Pairing a minibinder with an exposed strand of TsaE

The edge of a β-sheet poses an awkward chemical problem. Its backbone offers hydrogen bonds, but water already satisfies them, so a binder has to replace that water while accommodating the side chains alongside. On the bacterial tRNA threonylcarbamoyladenosine biosynthesis protein TsaE, those neighbours include greasy isoleucines, a charged arginine and nearby loops.

The target sequence is: MNENCFTFYSVSPTETEVFGETIGRLSGGGELLLLEGTLGAGKTVMVKGIAKGLDIKNEIVSPTFIIIRSYKGRLILNHIDLYRIDSIDGLGLEEYLDDEDSITVIEWGEKLLNHLPLDEYLLVRIDVVDENSREIVLEPRGERYIEYTRRIKDGISGY

The starting binder, a 77-residue miniprotein, is: SNARLIARREFDGDTLLVYAREEGLPFVVLRKDGIIDTYPVPDSAGEEQFENIVNNSPALLAHKDELRALVRAKQAQ

Folding the sequences together gives this model.
């Protein structure tokens, strides 16, 4: 079970952003990332990193009132925040799950699992260890995401 | 859901698009400088959420009456 997971200990927001940059740099398109963590855990810092890895120049701001904000870089980054959303019915989120020209990153994305039958995705858990430190766990679902996790692990290690 | 473009507005380099769906709510797309913002219009008792979204987006605020009419026409179905 846990042998497919990868755990990274970040000691600063900068390290969390660099971890995100590796994720974005290695994205080939069509990825679905579900970010889980408490308010202030660093989900948006991670998204800023991902955007940097996609060569996106825009300032990344959580789309909480907008719900879906898309940026154009090497790929399209679809940034979604489900914090204030009680129901996803009628929002059209399923249209963002299979687009090979984009990577979709959903803050509070574990909420989606209760509403859509998803069997392939990367769950990214960000747990607070202390003021500046985080435990980041990549939990892949499906062969594509197991391989993506391996590539991220190798990228962090410099191999 | 199939989405059909029902309105298009161009102003100051921005593009505002309004889409209708046969199932679900209309939604608004604002395009500016490679950023695309999508604003779903809440379904049931969503007047308060609609007001919050529109009032916090200057581009949408300029079209508030039109957007409200679209939501009310759809909800009257």
């Amino acid at each position: 079970m846990n042998e497919n997971c990868f755990t990274f200990y970040s000691v600063s927001p900068t390290e969390t952003e660099v971890f995100g940059e590796t994720i974005g740099r290695l994205s080939g398109g069509g990825e679905l990332l579900l970010l889980e963590g408490t308010l202030g855990a660093g989900k948006t810092v991670m998204v800023k990193g991902i955007a940097k890895g996609l060569d996106i120049k825009n300032e990344i701001v959580s789309p909480t009132f907008i719900i879906i904000r898309s940026y154009k870089g090497r790929l399209i980054l679809n940034h979604i925040d489900l914090y204030r959303i009680d129901s996803i019915d009628g929002l059209g989120l399923e249209e963002y799950l299979d687009d090979e020209d984009s990577i979709t990153v959903i803050e509070w994305g574990e909420k989606l699992l209760n509403h859509l039958p998803l069997d392939e995705y990367l769950l990214v858990r960000i747990d607070v260890v202390d003021e500046n430190s985080r435990e980041i766990v990549l939990e892949p679902r499906g062969e594509r995401y197991i391989e993506y996790t391996r590539r991220i692990k190798d990228g962090i290690s410099g191999y | 859901s199939n989405a059909r473009l029902i309105a298009r507005r161009e102003f100051d380099g921005d593009t505002l698009l309004v889409y209708a769906r046969e199932e679900g709510l209309p939604f608004v797309v604002l395009r500016k400088d490679g950023i695309i913002d999508t604003y779903p219009v809440p379904d049931s008792a969503g007047e308060e959420q609609f007001e919050n979204i529109v009032n916090n987006s200057p581009a949408l605020l300029a079209h508030k009456d039109e957007l409200r009419a679209l939501v009310r026409a759809k909800q009257a179905q």

All the structures and binding effects here come from prediction, not from laboratory measurement.

At the start, the binder's fourth strand lies along the target, with I36 and T38 making backbone hydrogen bonds to target S70 and I68. Binder D37 forms a salt bridge with target R69, and binder P40 rests against target I67 and L91. Each variant is built on the running best and compared with it. Mutations always refer to the binder.

The variant E23N+I35V+N52D is predicted to bind more strongly than the starting design. Strand residue V35 covers target N58, R69 and Y71 just as the larger isoleucine does. Loop position 23 has no lasting contact either way, and helix position 52 gives up a faint touch on target F65. Elsewhere, binder D33 gains a backbone hydrogen bond to target N58, while binder R21 loses its bond to target G90. No single mutation can take the credit, and all three carry forward as the running best.

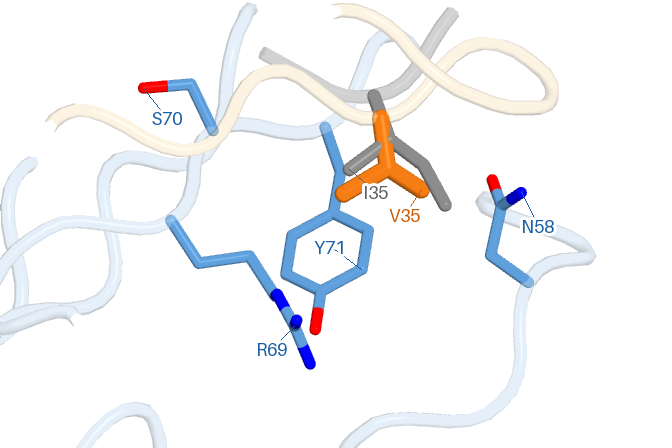
I35V beside target N58, R69, S70 and Y71, with the old side chain gray, the new one orange and target residues blue. These views use one predicted model apiece and draw its polar contacts as dashes; some don't hold up in repeat predictions, and the text doesn't count them.

D33N+T38V+P40L is computed to be affinity-reducing. It alters the loop residue bonded to target N58, the threonine against target I68 and the proline against target I67 and L91. The variant has no reliable placement on the target, so the loss cannot be traced to a particular contact.

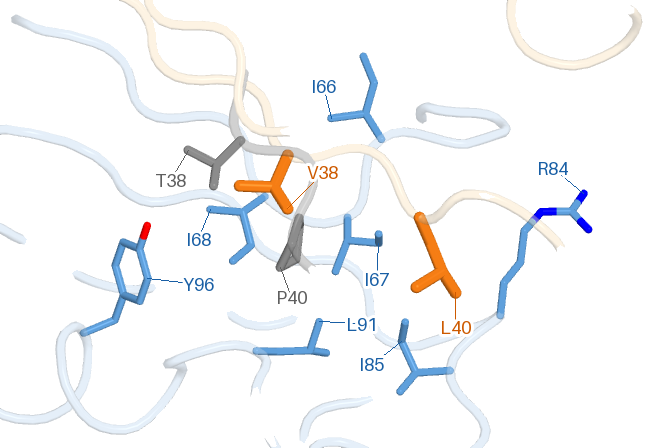
T38V and P40L with target I66, I67, I68, L91 and Y96.

Relative to the running best, G34A+V35I+V41A seems to strongly disfavor complex formation in the model. G34 grazes target S70, Y71 and K72, V41 grazes target G90 and L91, and the mutated complex is too uncertain to read. Since the starting design accommodates I35, suspicion leans toward the alanines. Glycine can adopt backbone angles that alanine resists, which might matter at the start of this strand.

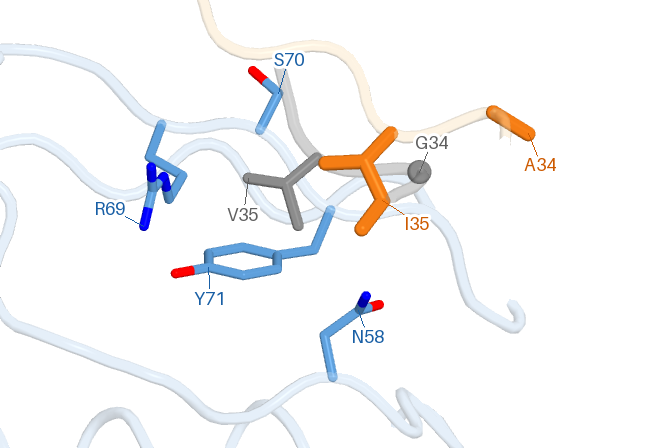
G34A and V35I near target N58, R69, S70 and Y71.

Introducing P42R sharply decreases predicted affinity. The loop proline leans on target L91, whereas the arginine variant finds no convincing arrangement. A long, charged side chain is probably a poor substitute for a rigid ring beside a leucine.

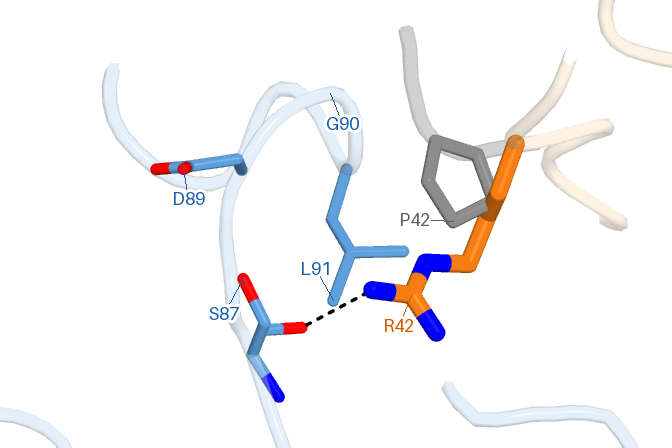
P42R near target S87, D89, G90 and L91.

With T38V alone, the binder is expected to bind much more weakly than the running best. T38 pairs its backbone with target I68 and also packs against it, but with valine the docking becomes uncertain. The two side chains are nearly the same shape, which suggests that the hydroxyl matters, although no hydrogen bond from it to the target is apparent.

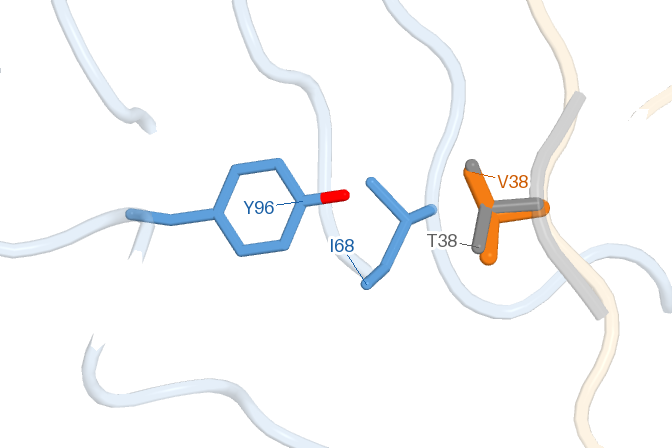
T38V beside target I68 and Y96.

T38L comes out as strongly affinity-reducing in the prediction. Leucine offers more hydrocarbon to target I68, yet gives no dependable complex. Like valine it lacks a hydroxyl, so this position seems to need something that greasiness cannot supply.

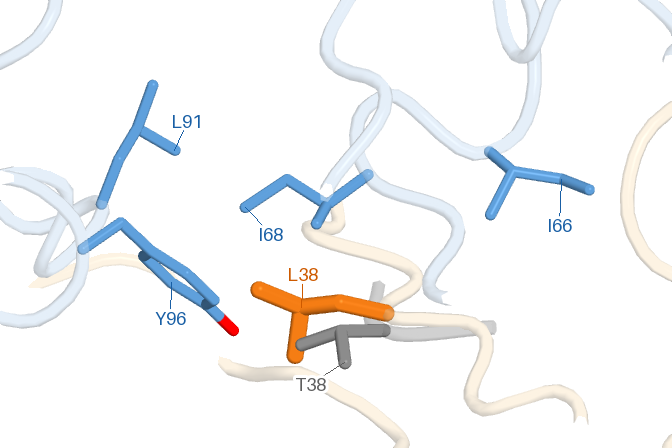
T38L among target I66, I68, L91 and Y96.

P42T is predicted to disfavor complex formation, though less severely than P42R. Where proline meets target L91, threonine leaves the binder's position unresolved. With both a long and a short replacement losing, the ring's shape or its restraint on the loop is a plausible explanation.

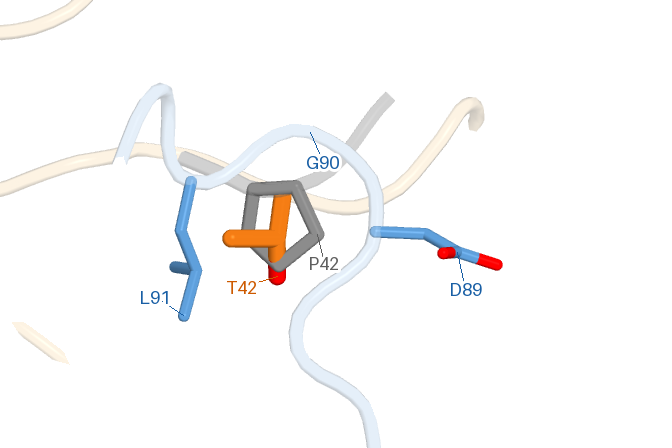
P42T near target D89, G90 and L91.

Introducing V35Q+D37G+S57A greatly lowers modelled affinity. Glutamine makes the contact with target N58, R69 and Y71 more polar, glycine removes the acid that pairs with target R69, and alanine replaces a serine that brushes target F65. No trustworthy complex emerges. A lost salt bridge and a floppier strand could both contribute, but their effects are not separated.

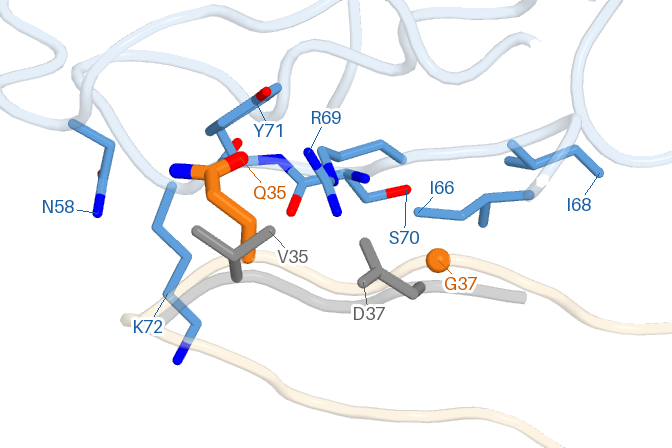
V35Q and D37G laid onto the earlier design's pose, near target N58, I66, R69 and Y71.

The I36Q+T38F+Y39W binder is predicted to bind far more weakly than the running best. These strand positions pair with target S70 and I68 and pack against target I66, and the model cannot settle where their replacements sit. The result fits the other losses at position 38, though the glutamine and tryptophan may share the blame.

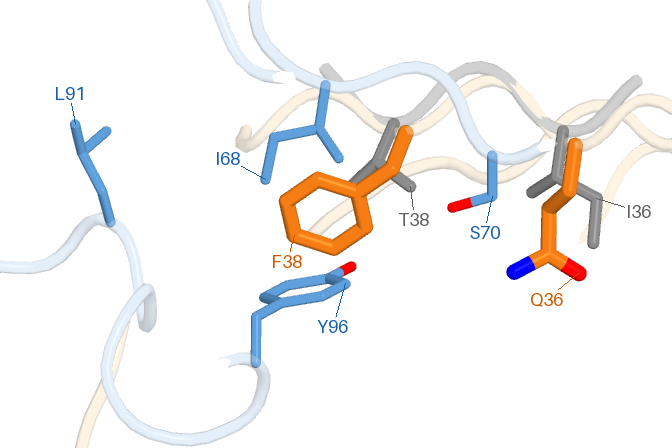
I36Q and T38F near target I68, S70, L91 and Y96.

In the model, D33Y is affinity-reducing. The aspartate's loop makes a backbone hydrogen bond to target N58, while the tyrosine variant has no well-defined binding mode. A backbone bond needs no particular side chain, so the aspartate may be helping indirectly, perhaps by shaping the turn.

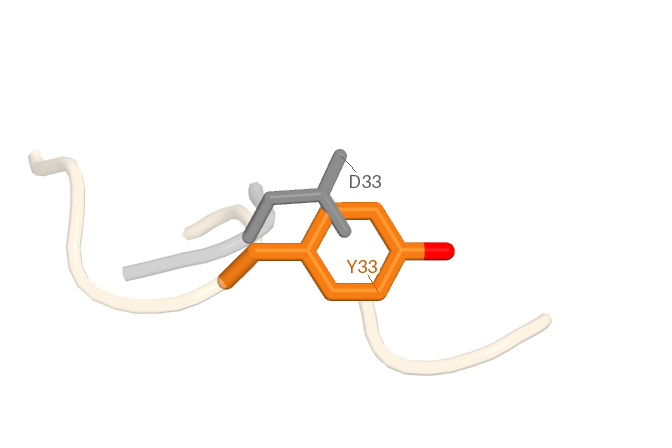
D33Y, with no target residue close enough to be drawn.

Y39V seems to leave predicted complex formation about unchanged. Tyrosine packs against target I66 and the shorter valine only skims it, while binder I53 picks up contact with target F65. The aromatic ring appears dispensable, possibly because that new packing compensates. The running best keeps Y39.

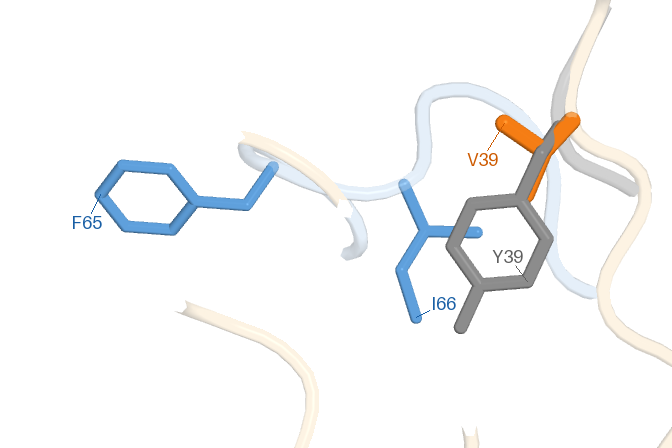
Y39V beside target F65 and I66.

Introducing V41K decreases computed affinity. Valine makes only glancing contact with target G90 and L91, and with lysine the complex is poorly determined. Such a light contact does little to explain the loss, and valine may instead be supporting the binder's own loop.

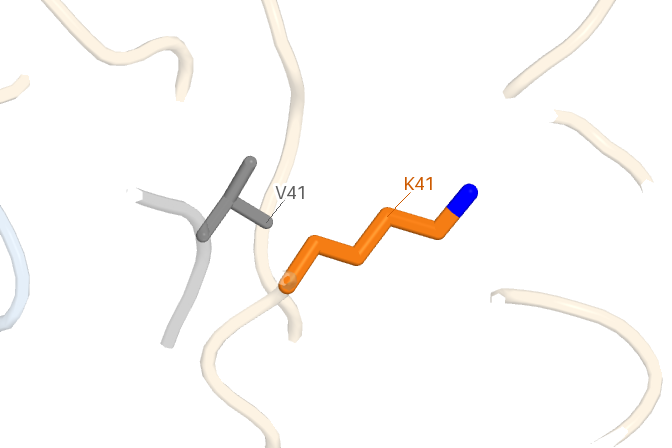
V41K, with no target residue within drawing range.

With L30D, the binder is expected to bind much more strongly than the running best. Neither leucine nor aspartate at this third-strand position keeps contact with the target. The one new feature is that binder R31 lies close to target R69, a like-charge pairing that should repel. The added acid might offset that positive charge or shift the binder's sheet, but the contacts do not explain the gain. L30D joins the running best.

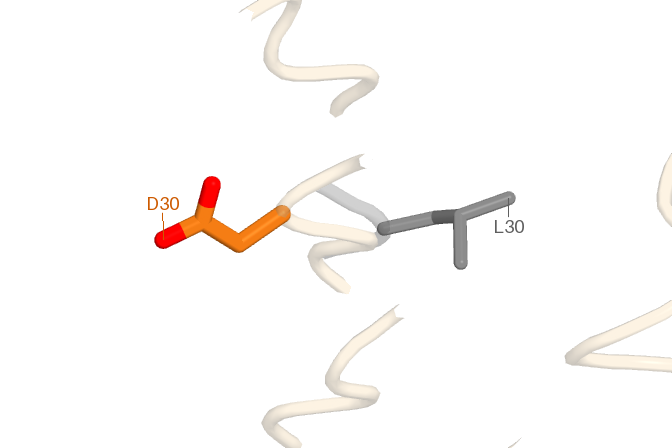
L30D, with no target residue near enough to show.

I36T+P40Y+Q49E is strongly affinity-reducing in the calculation. T36 retains the backbone bond to target S70, and helix position 49 stays out of contact. Y40 reaches target I67 as well as L91, whereas proline in the running best meets only L91. However, binder T38 stops packing against target I68, and binder R31 is no longer near target R69. The larger ring may be buying its own contact at the strand's expense.

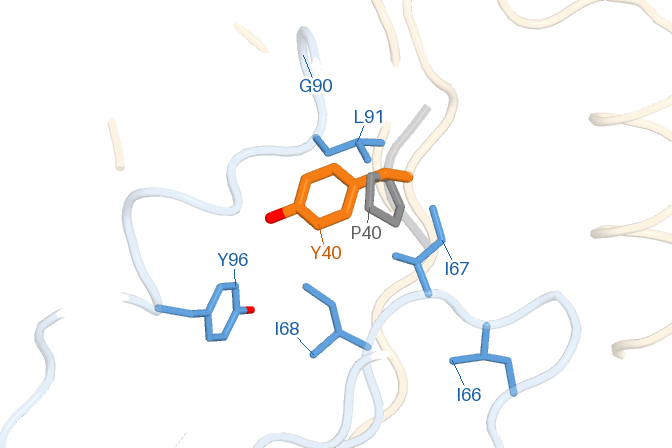
P40Y among target I66, I67, I68, G90, L91 and Y96.

Relative to the running best, P26F is modelled as making little difference to complex formation. This loop proline has no regular partner on the target, while phenylalanine reaches target G92. Touching a loop glycine apparently brings little net reward, and P26 stays.

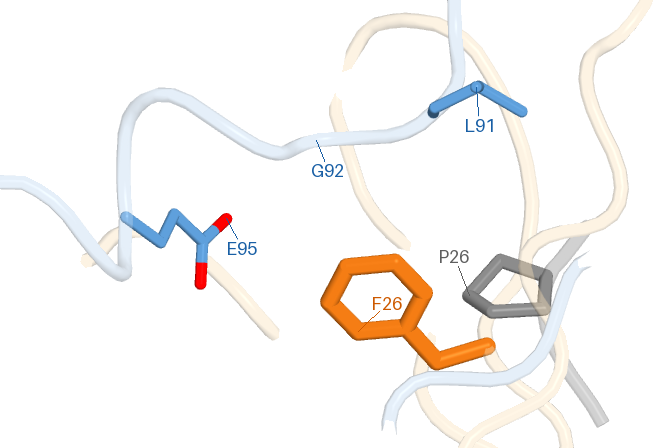
P26F near target L91, G92 and E95.

Introducing D33S markedly decreases predicted affinity. In the current running best, D33 only brushes target N58. Serine restores the backbone hydrogen bond there, and binder R31 loses its proximity to target R69. That bond is therefore a poor guide to the outcome. Every replacement tried at position 33 removes the negative charge and belongs to a losing variant, so the carboxylate itself may be what counts.

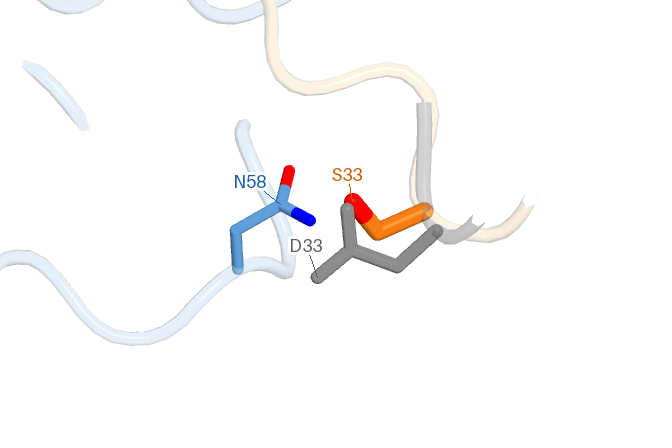
D33S beside target N58.

I36T+Q49E+N56D is predicted to bind about as strongly as the running best and is not carried forward. T36 again keeps its backbone bond to target S70, and E49 makes no contact. On the first helix, D56 touches target F65 more lightly than asparagine does, while binder P42 gains packing on target L91. Because I36T and Q49E are tolerated here, P40Y becomes the likelier cause of the earlier loss in their company.

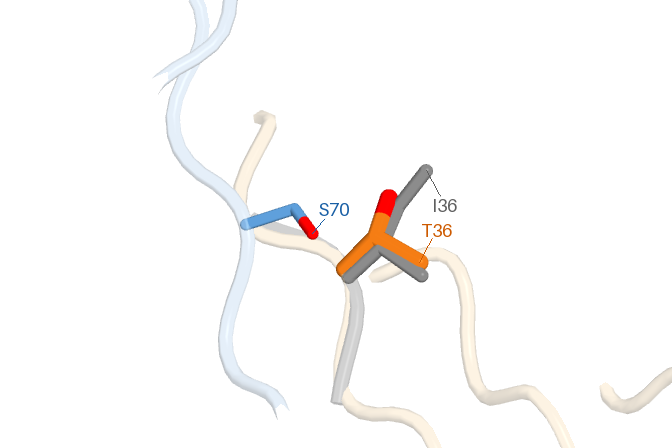
I36T beside target S70.

N56W is computed to be strongly affinity-reducing. Asparagine rests against target F65, while tryptophan spreads over F65, I66 and I67, and binder P42 gains contact with target L91. The broader hydrophobic contact does not account for the drop. Since the similarly sized aspartate is tolerated in combination, the indole may simply be too bulky to fit without strain.

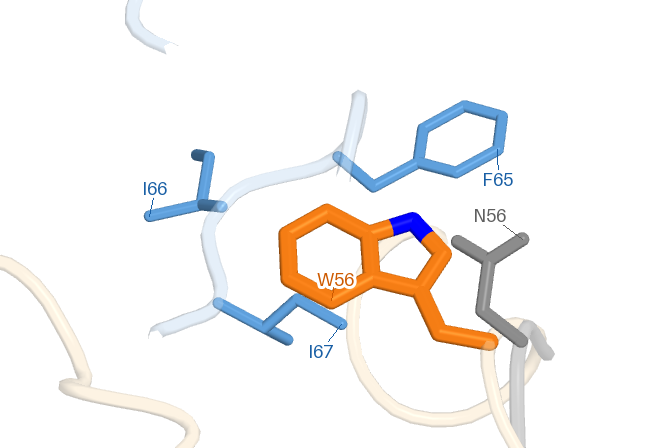
N56W against target F65, I66 and I67.

In the prediction, P40Y+N56D+H63F heavily disfavors complex formation. Y40 packs against target L91 as proline does and adds a hydrogen bond to its backbone. D56 slips from target F65 to a faint contact with T64, and position 63, on the second helix, remains out of touch. Binder D37 gains packing on target R69, and binder D52 and I53 on target F65, but the R31 approach to R69 and the T38 packing on I68 both disappear. Both P40Y variants lose those same features, which hints that tyrosine disturbs how the strand sits, although it is never tested alone.

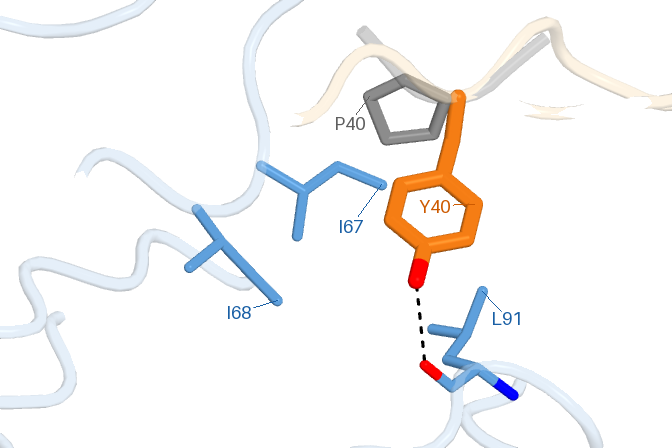
P40Y near target I67, I68 and L91, with the old binder laid onto the new pose.

The best design overall is E23N+L30D+I35V+N52D, predicted to bind far more strongly than the start. In its confidently modelled interface, binder S1 also hydrogen bonds to target E95, binder R21 forms a salt bridge with that same glutamate, and binder N23 and P42 rest against target G90.

Its sequence is: SNARLIARREFDGDTLLVYARENGLPFVVDRKDGVIDTYPVPDSAGEEQFEDIVNNSPALLAHKDELRALVRAKQAQ

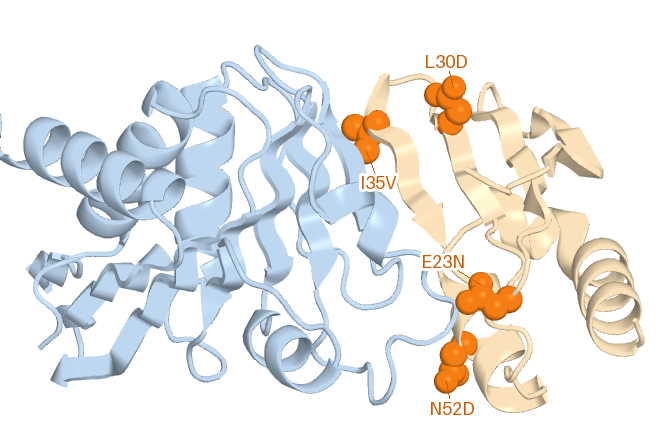
The whole final complex, with the target pale blue, the binder pale orange and side chains that differ from the start as orange spheres.

For this target, the predictions favor a binder strand that pairs with target S70 and I68 through positions 36 and 38. Position 38 prefers threonine to the hydrophobic replacements tried, while positions 36 and 39 appear more forgiving. Around that pairing, the best model has a compact hydrophobe at 35 against target N58, R69 and Y71, an acid at 37 for target R69, and arginine at 21 for target E95. It places prolines at 40 and 42 along the target's G90 and L91 loop, and a small polar residue at 56 against target F65. Aspartate is favored at 30 and 33, despite little or no direct contact.

The predictions argue against large aromatics at 33 and 56, and probably at 40, and against positive charges at 41 and 42. Additional contacts alone are no guide here, and the modelled site favors modest side chains that leave the strand pairing and its packing undisturbed.